Editing a nanobody against an ArsR/SmtB family regulator

The target is a metalloregulator ArsR/SmtB family transcription factor from Allisonella, or possibly one domain of it: MDAIVFALLCKALSDSNRVKIVELLVNGEMCGCKLLDNLQITQPTLSHHMKILSECGLVKSRRVWKNIYYSLNCETLTAFQNYVEHLKCGPSCMALAEGDLC

The starting binder is a 122-residue nanobody: EVQLQASGGGLVQAGGSLRLSCAASGSSFYILSMAWYRQSPGKERELVAKSFGKSTRYADSVKGRFTISNDAAKNTVDLQMNSLKPEDTAVYYCNARVLRVRGDTLRYLEVWGQGTQVTVSS

Predicted complex (target, then binder):
């Protein structure tokens, strides 16, 4: 993953409702109606957020009959988490954890 | 456009080996995962092996015989198939899940290669 892809994923997460949607999906997939029950937003606003999250690959959807179910895309999230793991303090910066600033 | 090109299929005797290769090409994309699927006549397409991050996953029927490996620098995934059996006879398909960058947009895509025939004779 490069800085451009990472920045675009960060942009998709730069809304508190979209972060909350991701958090709600941690424990498994949910339909749109149950997502709305946990959010203080309208259905058109939810549809907008789900489009953003789905297009960038943070969320997957599947249609079962007349319902749409949403789930986290673990492949995209794992790639994001791996990039963040490389944004850590190096050994010289960690030496300052005993009271000094980097 | 992201495209997948598969190669390496053919005819081999039971107990033999084959190596399949799949290369992804196109502009401005990042590969999330690559996988091999297969389909025998009259059966549904099934996952054979998947590579994503540092993880690999195999169908039970191929564990210990097949090995998936990737080369992120070349955007390739290989499937080394050892101890081949007649029941491994199928069309093998490469699959990739990618993030494509176009300007300020990021698009999640699933891409399929053309099938390659593997035939294992007794």
């Amino acid at each position: 993953m490069d800085a451009i892809v990472f920045a675009l994923l960060c942009k998709a997460l730069s809304d508190s409702n979209r972060v909350k949607i991701v958090e709600l999906l941690v424990n498994g997939e949910m339909c749109g109606c149950k997502l709305l029950d946990n959010l203080q937003i309208t259905q058109p606003t939810l549809s907008h957020h789900m489009k953003i999250l789905s297009e960038c690959g943070l969320v997957k959807s599947r249609r079962v009959w007349k319902n749409i179910y949403y789930s986290l895309n673990c492949e995209t999230l794992t790639a994001f988490q791996n990039y963040v793991e490389h944004l850590k303090c190096g050994p010289s910066c960690m030496a300052l954890a005993e009271g000094d600033l980097c | 456009e992201v495209q997948l090109q598969a190669s390496g299929g053919g005819l081999v005797q039971a107990g033999g080996s084959l190596r399949l290769s799949c290369a992804a090409s196109g502009s401005s994309f990042y590969i999330l995962s690559m996988a091999w699927y297969r389909q025998s006549p009259g059966k549904e397409r099934e996952l054979v092996a998947k590579s994503f991050g540092k993880s690999t996953r195999y169908a039970d029927s191929v564990k210990g015989r097949f090995t998936i490996s990737n080369d992120a620098a070349k955007n390739t995934v290989d499937l080394q198939m050892n101890s081949l059996k007649p029941e491994d006879t199928a069309v093998y398909y490469c699959n990739a899940r990618v993030l494509r960058v176009r300007g300020d947009t990021l698009r999640y895509l699933e891409v399929w290669g053309q099938g390659t025939q593997v035939t294992v004779s007794s």

The site is mostly helical. The binder's CDR3 lays V101 and L106 across a hydrophobic patch formed by the target's I4, V5, L8, L9 and C56, while Y108 meets target E55 and G57. Binder residues L32, S33, K50, F52 and R97 gather around target E75, and Y30 touches target M1 and A79. Numbering runs sequentially along each chain, without an antibody scheme.

Every structure and binding outcome here is a prediction, with no measurement behind it. Each mutant is built on the best design so far, the working design, and compared with it.

In the computational screen, L32F/D104T is predicted to weaken binding greatly. Binder L32 normally rests against target E75 and T76, whereas D104 only grazes target L8 and K11. The mutant cannot be placed reliably, so its contacts are unknown. A phenyl ring may be too bulky at 32, but the edits are not tested separately.

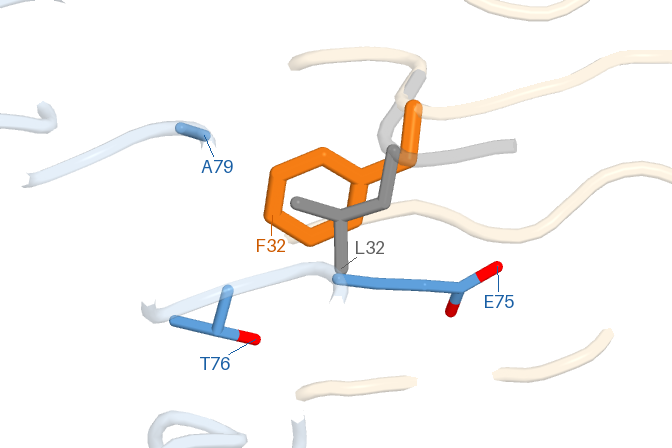
L32F beside target E75, T76 and A79, with the old side chain gray, the new one orange and target residues blue. These views use one predicted model apiece and draw its polar contacts as dashes; the discussion ignores those that don't recur across predictions.

Next is Y30K/L32V, modelled as a looser binder than the working design. Lysine at 30 leaves target M1 and A79 for V5 and a salt bridge with D2, and the shorter valine keeps E75 but loses T76. Binder L99 also gains contact with target V5, and Y108 a hydrogen bond to target N73. These gains apparently fail to repay the lost packing.

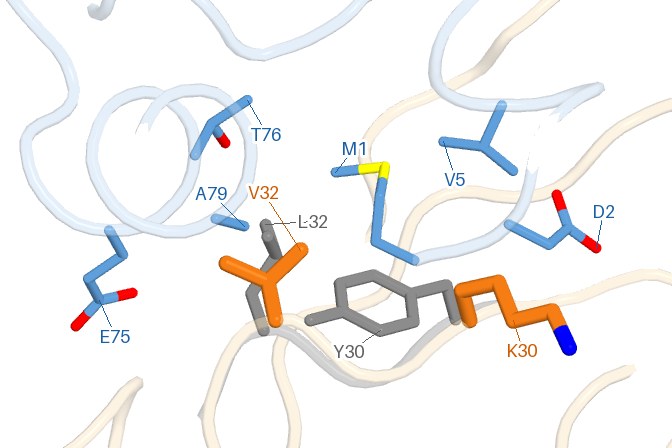
Y30K/L32V with target M1, D2, V5, E75, T76 and A79.

The affinity of F52W/R97E is estimated to be close to that of the working design, so neither edit is kept. Tryptophan covers target E75 and T78 as phenylalanine did. Binder R97 forms a salt bridge with E75 but lies near the target's positive K60, and glutamate reverses this, pairing with K60 while facing E75. Binder S33 loses its hydrogen bond to E75, and V101 its contact with target L8. Gains and losses may cancel.

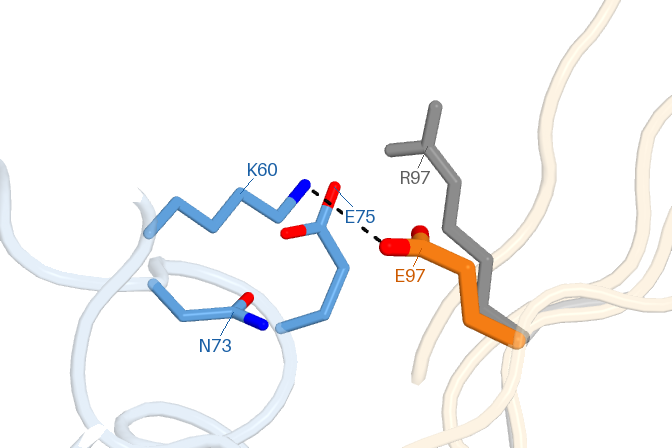
R97E with target K60, N73 and E75.

With I31V/R57E present, the binder's hold is expected to tighten, and this mutant becomes the working design. Neither position touches the target steadily before or after, so contacts do not explain the gain. Loop shape or overall charge could be involved.

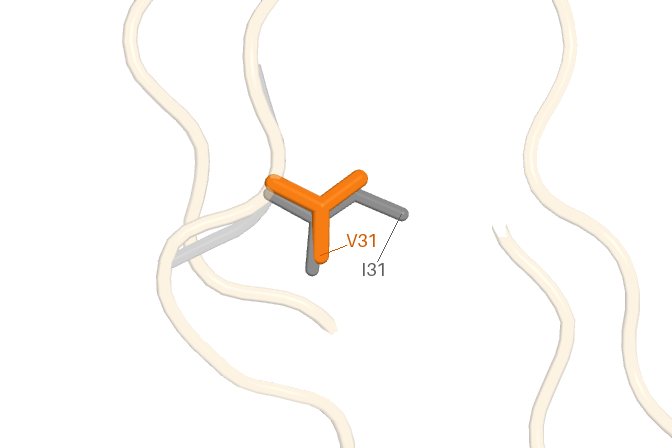
I31V, with no target residue close enough to draw.

For V101F/T105W, the prediction is essentially unaffected binding, and the working design stays. Phenylalanine at 101 keeps target I4 and trades L8 for V5, which binder L106 stops touching. Tryptophan at 105 merely brushes L8, as threonine did. The added bulk seems to redistribute hydrophobic contact without improving it.

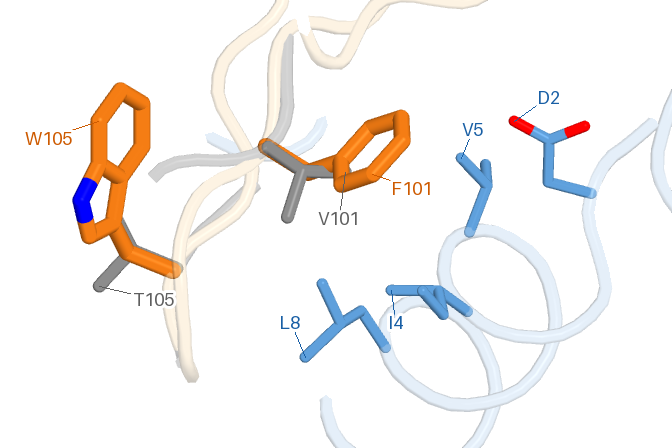
V101F/T105W with target D2, I4, V5 and L8.

According to the structural model, V101M/Y108K sharply decreases binding. In the working design, V101 sits against target I4 and L8, while Y108 lies on G57, hydrogen-bonds to E75 and makes a backbone-to-backbone hydrogen bond with E55. The mutant has no trustworthy placement. Since 101 has just accepted another hydrophobic residue, replacing the ring at 108 with a charge is the likelier culprit, though that is an inference.

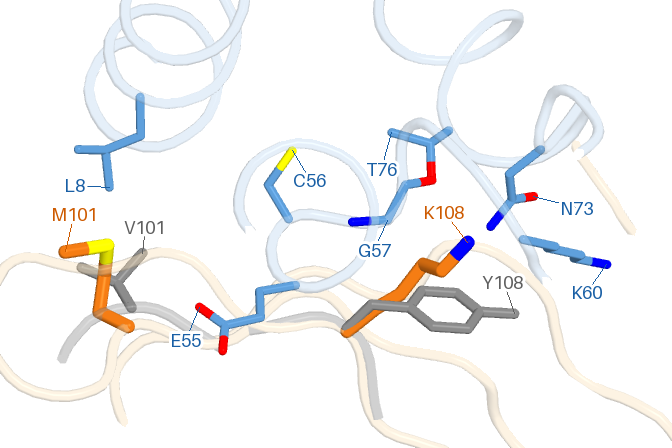
V101M/Y108K laid onto the earlier design's pose, with target L8, E55, C56, G57, K60, N73 and T76.

The screen predicts that D104I/T105V leaves binding about unchanged, and it is set aside. Old and new residues alike only skim the target, 104 at L8 and K11 and 105 at L8. Hydrophobic side chains probably earn little where they remain so exposed.

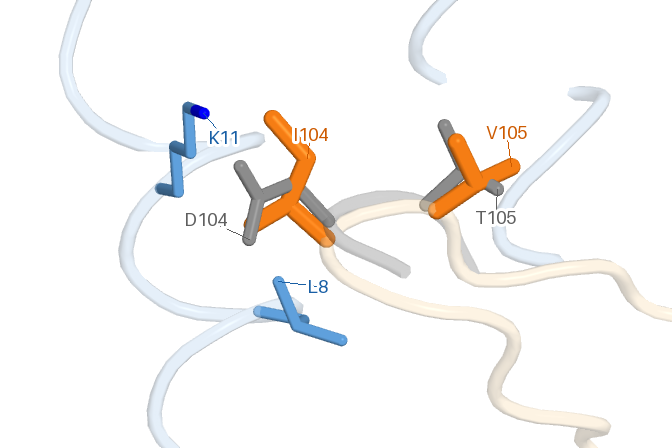
D104I/T105V with target L8 and K11.

F52W/G53D is modelled as a tighter binder and becomes the working design, joining I31V/R57E. Tryptophan retains target E75 and T78 and now reaches C74. Where glycine made no steady contact, aspartate settles against target T78 and hydrogen-bonds to N82. A broad ring and a short hydrogen-bond acceptor plausibly suit this partly polar helix face, although their separate shares are unknown.

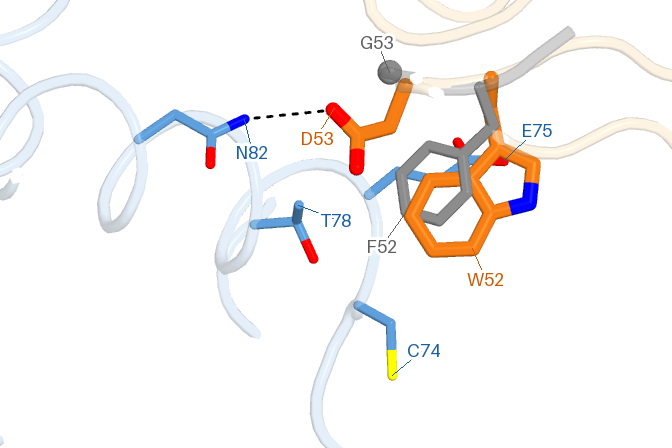
F52W/G53D with target C74, E75, T78 and N82.

The estimated affinity of E57K/G103E is lower than that of the working design. Neither position has a steady target contact in either form, yet binder W52 loses C74, E75 and T78. The effect looks indirect, perhaps a shift in CDR2. It fits the earlier gain when 57 became acidic, but both mutants carry a second edit.

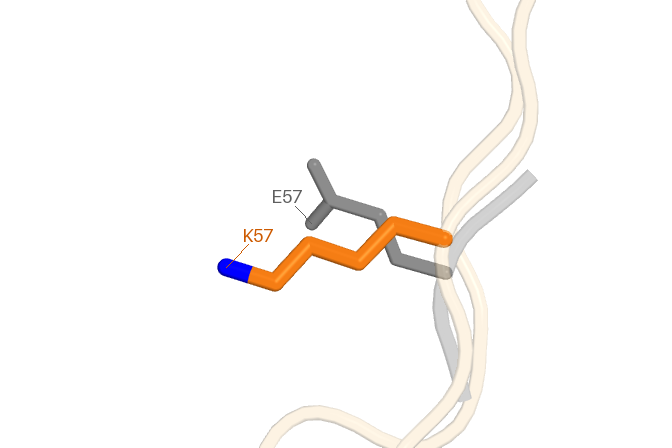
E57K, with no target residue close enough to draw.

With L32F/L99I, the hold is expected to loosen drastically. Binder L32 ordinarily contacts target E75 and T76, and L99 lightly touches V5, L9, C56 and T76. No dependable complex emerges. L32F has now accompanied a large predicted loss with different partner edits, which strengthens the suspicion that a ring does not fit there.

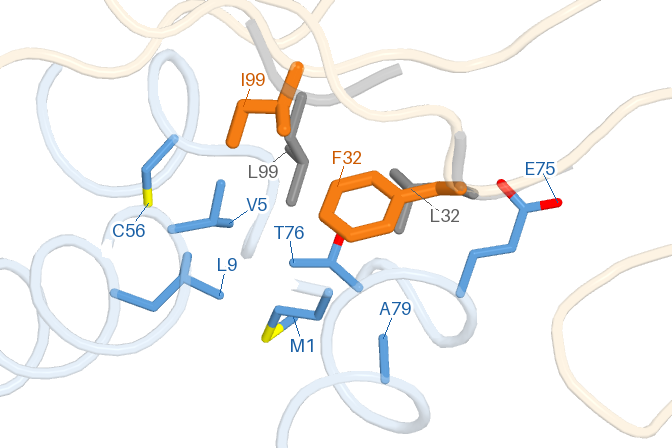
L32F/L99I with target M1, V5, L9, C56, E75, T76 and A79.

The computed verdict on D53Y/L106Y is much poorer binding. Binder L106 nestles among target V5, L8, L9 and C56, and D53 engages T78 and N82. The mutant's position on the target is uncertain. Tyrosine could crowd the hydrophobic patch and bury a hydroxyl there, or disturb the fit at N82, or both.

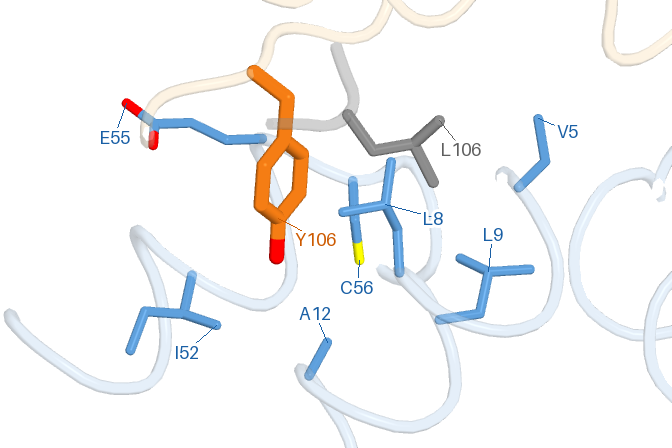
L106Y with target V5, L8, L9, A12, I52, E55 and C56.

In the model, S33R/Y108M decreases binding. Methionine preserves the contact with target G57 and the bond to E55, which uses only backbone atoms. Arginine at 33 touches target E75 without serine's hydrogen bond, and binder K50 loses its salt bridge to E75, although R107 gains one with E55. A long positive side chain seems to disrupt the group already serving E75.

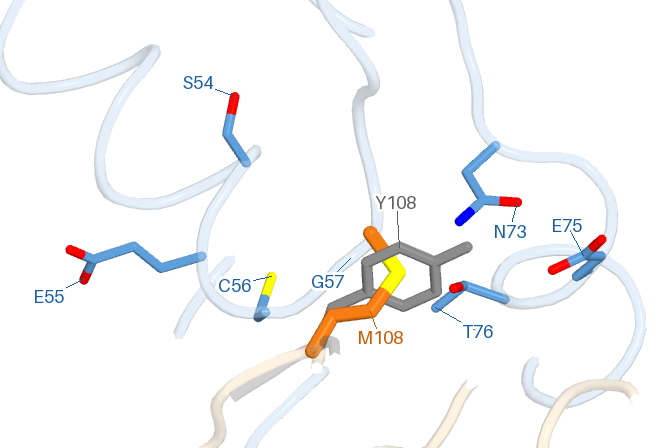
Y108M with target S54, E55, C56, G57, N73, E75 and T76.

V31I/R97E is predicted to weaken binding. The restored isoleucine, like valine, makes no steady target contact. Glutamate at 97 again pairs with target K60 at the price of facing E75, binder S33 loses its hydrogen bond, and binder K50 ends up near the like-charged K60. Those changes could explain the loss, though the reversion at 31 may contribute.

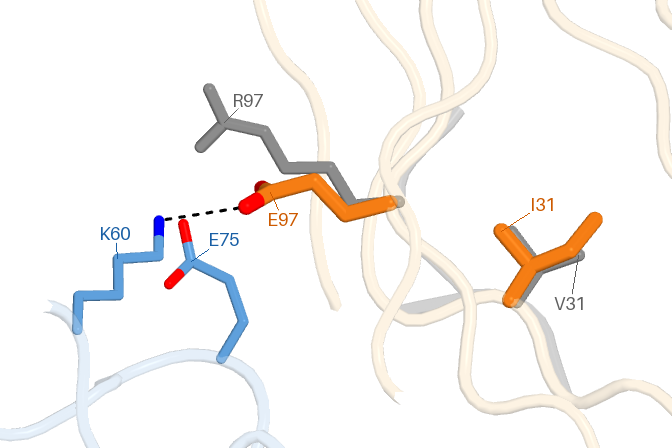
V31I/R97E with target K60 and E75.

Y30G/D53F comes out as a far looser binder in the prediction. Glycine gives up tyrosine's contact with target M1 and may make CDR1 more flexible. Phenylalanine lies against target T78 and N82 but cannot make aspartate's hydrogen bond. Binder Y108 gains a hydrogen bond to E75, apparently too little to compensate.

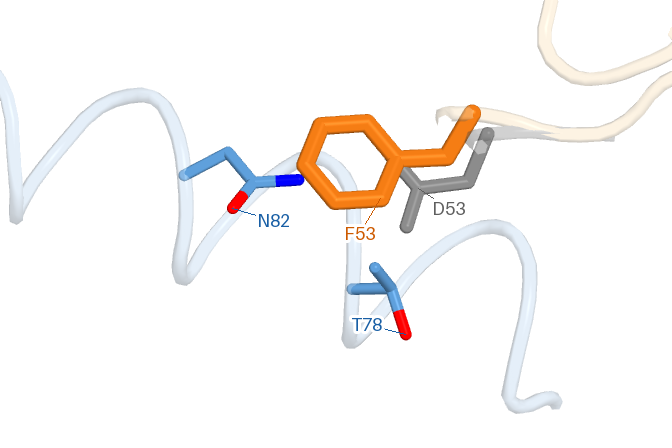
D53F with target T78 and N82.

The affinity of R97E/T105H is estimated to be below that of the working design. Histidine, like threonine, scarcely reaches target L8. Glutamate makes the same exchange of E75 for K60, binder S33 again loses its bond, and W52 slips off target C74 and T78. Across its mutants, R97E is at best part of a neutral pair, suggesting that E75 is the more useful charge partner.

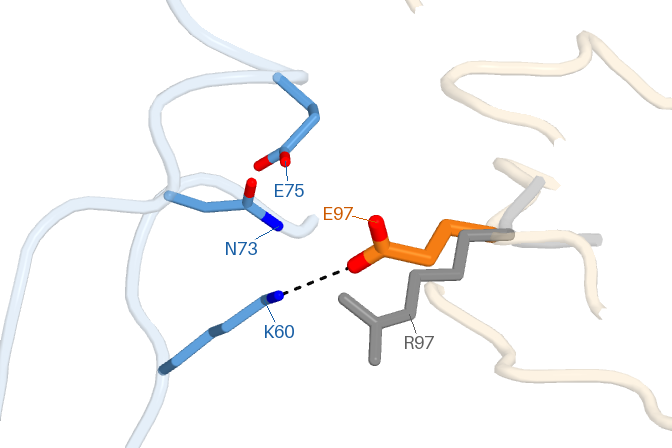
R97E with target K60, N73 and E75.

With D53G/V98A, the hold is expected to loosen. Position 98 makes no steady target contact with either side chain. Glycine at 53 forfeits target T78 and N82, and binder W52 loses C74, while L99 gains L9. This suggests that aspartate both binds directly and helps seat the tryptophan, although an effect of V98A cannot be excluded.

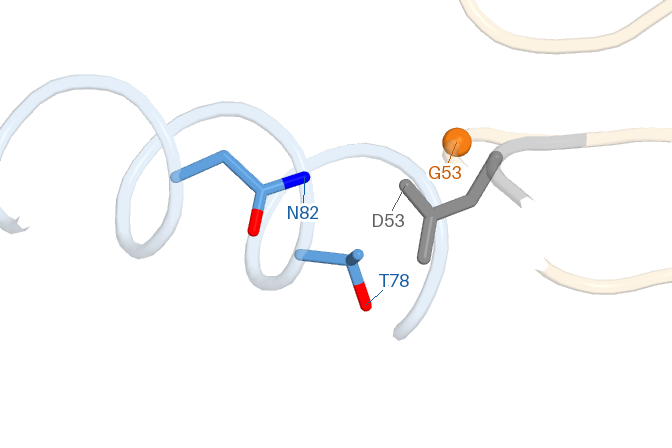
D53G with target T78 and N82.

The best design overall carries I31V/F52W/G53D/R57E. It is predicted to bind far better than the starting nanobody, with a confidently modelled interface: EVQLQASGGGLVQAGGSLRLSCAASGSSFYVLSMAWYRQSPGKERELVAKSWDKSTEYADSVKGRFTISNDAAKNTVDLQMNSLKPEDTAVYYCNARVLRVRGDTLRYLEVWGQGTQVTVSS

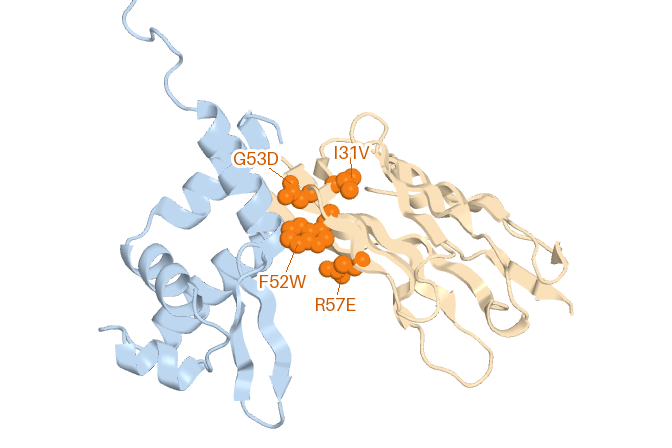
The final complex, with the target pale blue, the binder pale orange and side chains that differ from the start as orange spheres.

The predictions favor a binder that surrounds target E75 with a small hydrogen-bond donor at 33 and positive residues at 50 and 97. Beside them, they favor tryptophan at 52 over target C74, E75 and T78, with aspartate at 53 reaching N82. The hydrophobic patch is well served by V101 and L106, while Y30 covers target M1, L32 fits against E75 and T76, and Y108 lies on G57 with its backbone bonded to E55. V31 and E57 are worth retaining despite their unexplained role. Binder D104 forms a salt bridge with target K11 in the final model, but the substitutions tried at 104 and 105 bring no predicted gain.

Since every edit comes paired, the cautions are inferences. The predictions argue against rings at 32 and 53, tyrosine at 106, lysine at 108, arginine at 33, losing the ring at 30, and courting target K60 at the expense of E75.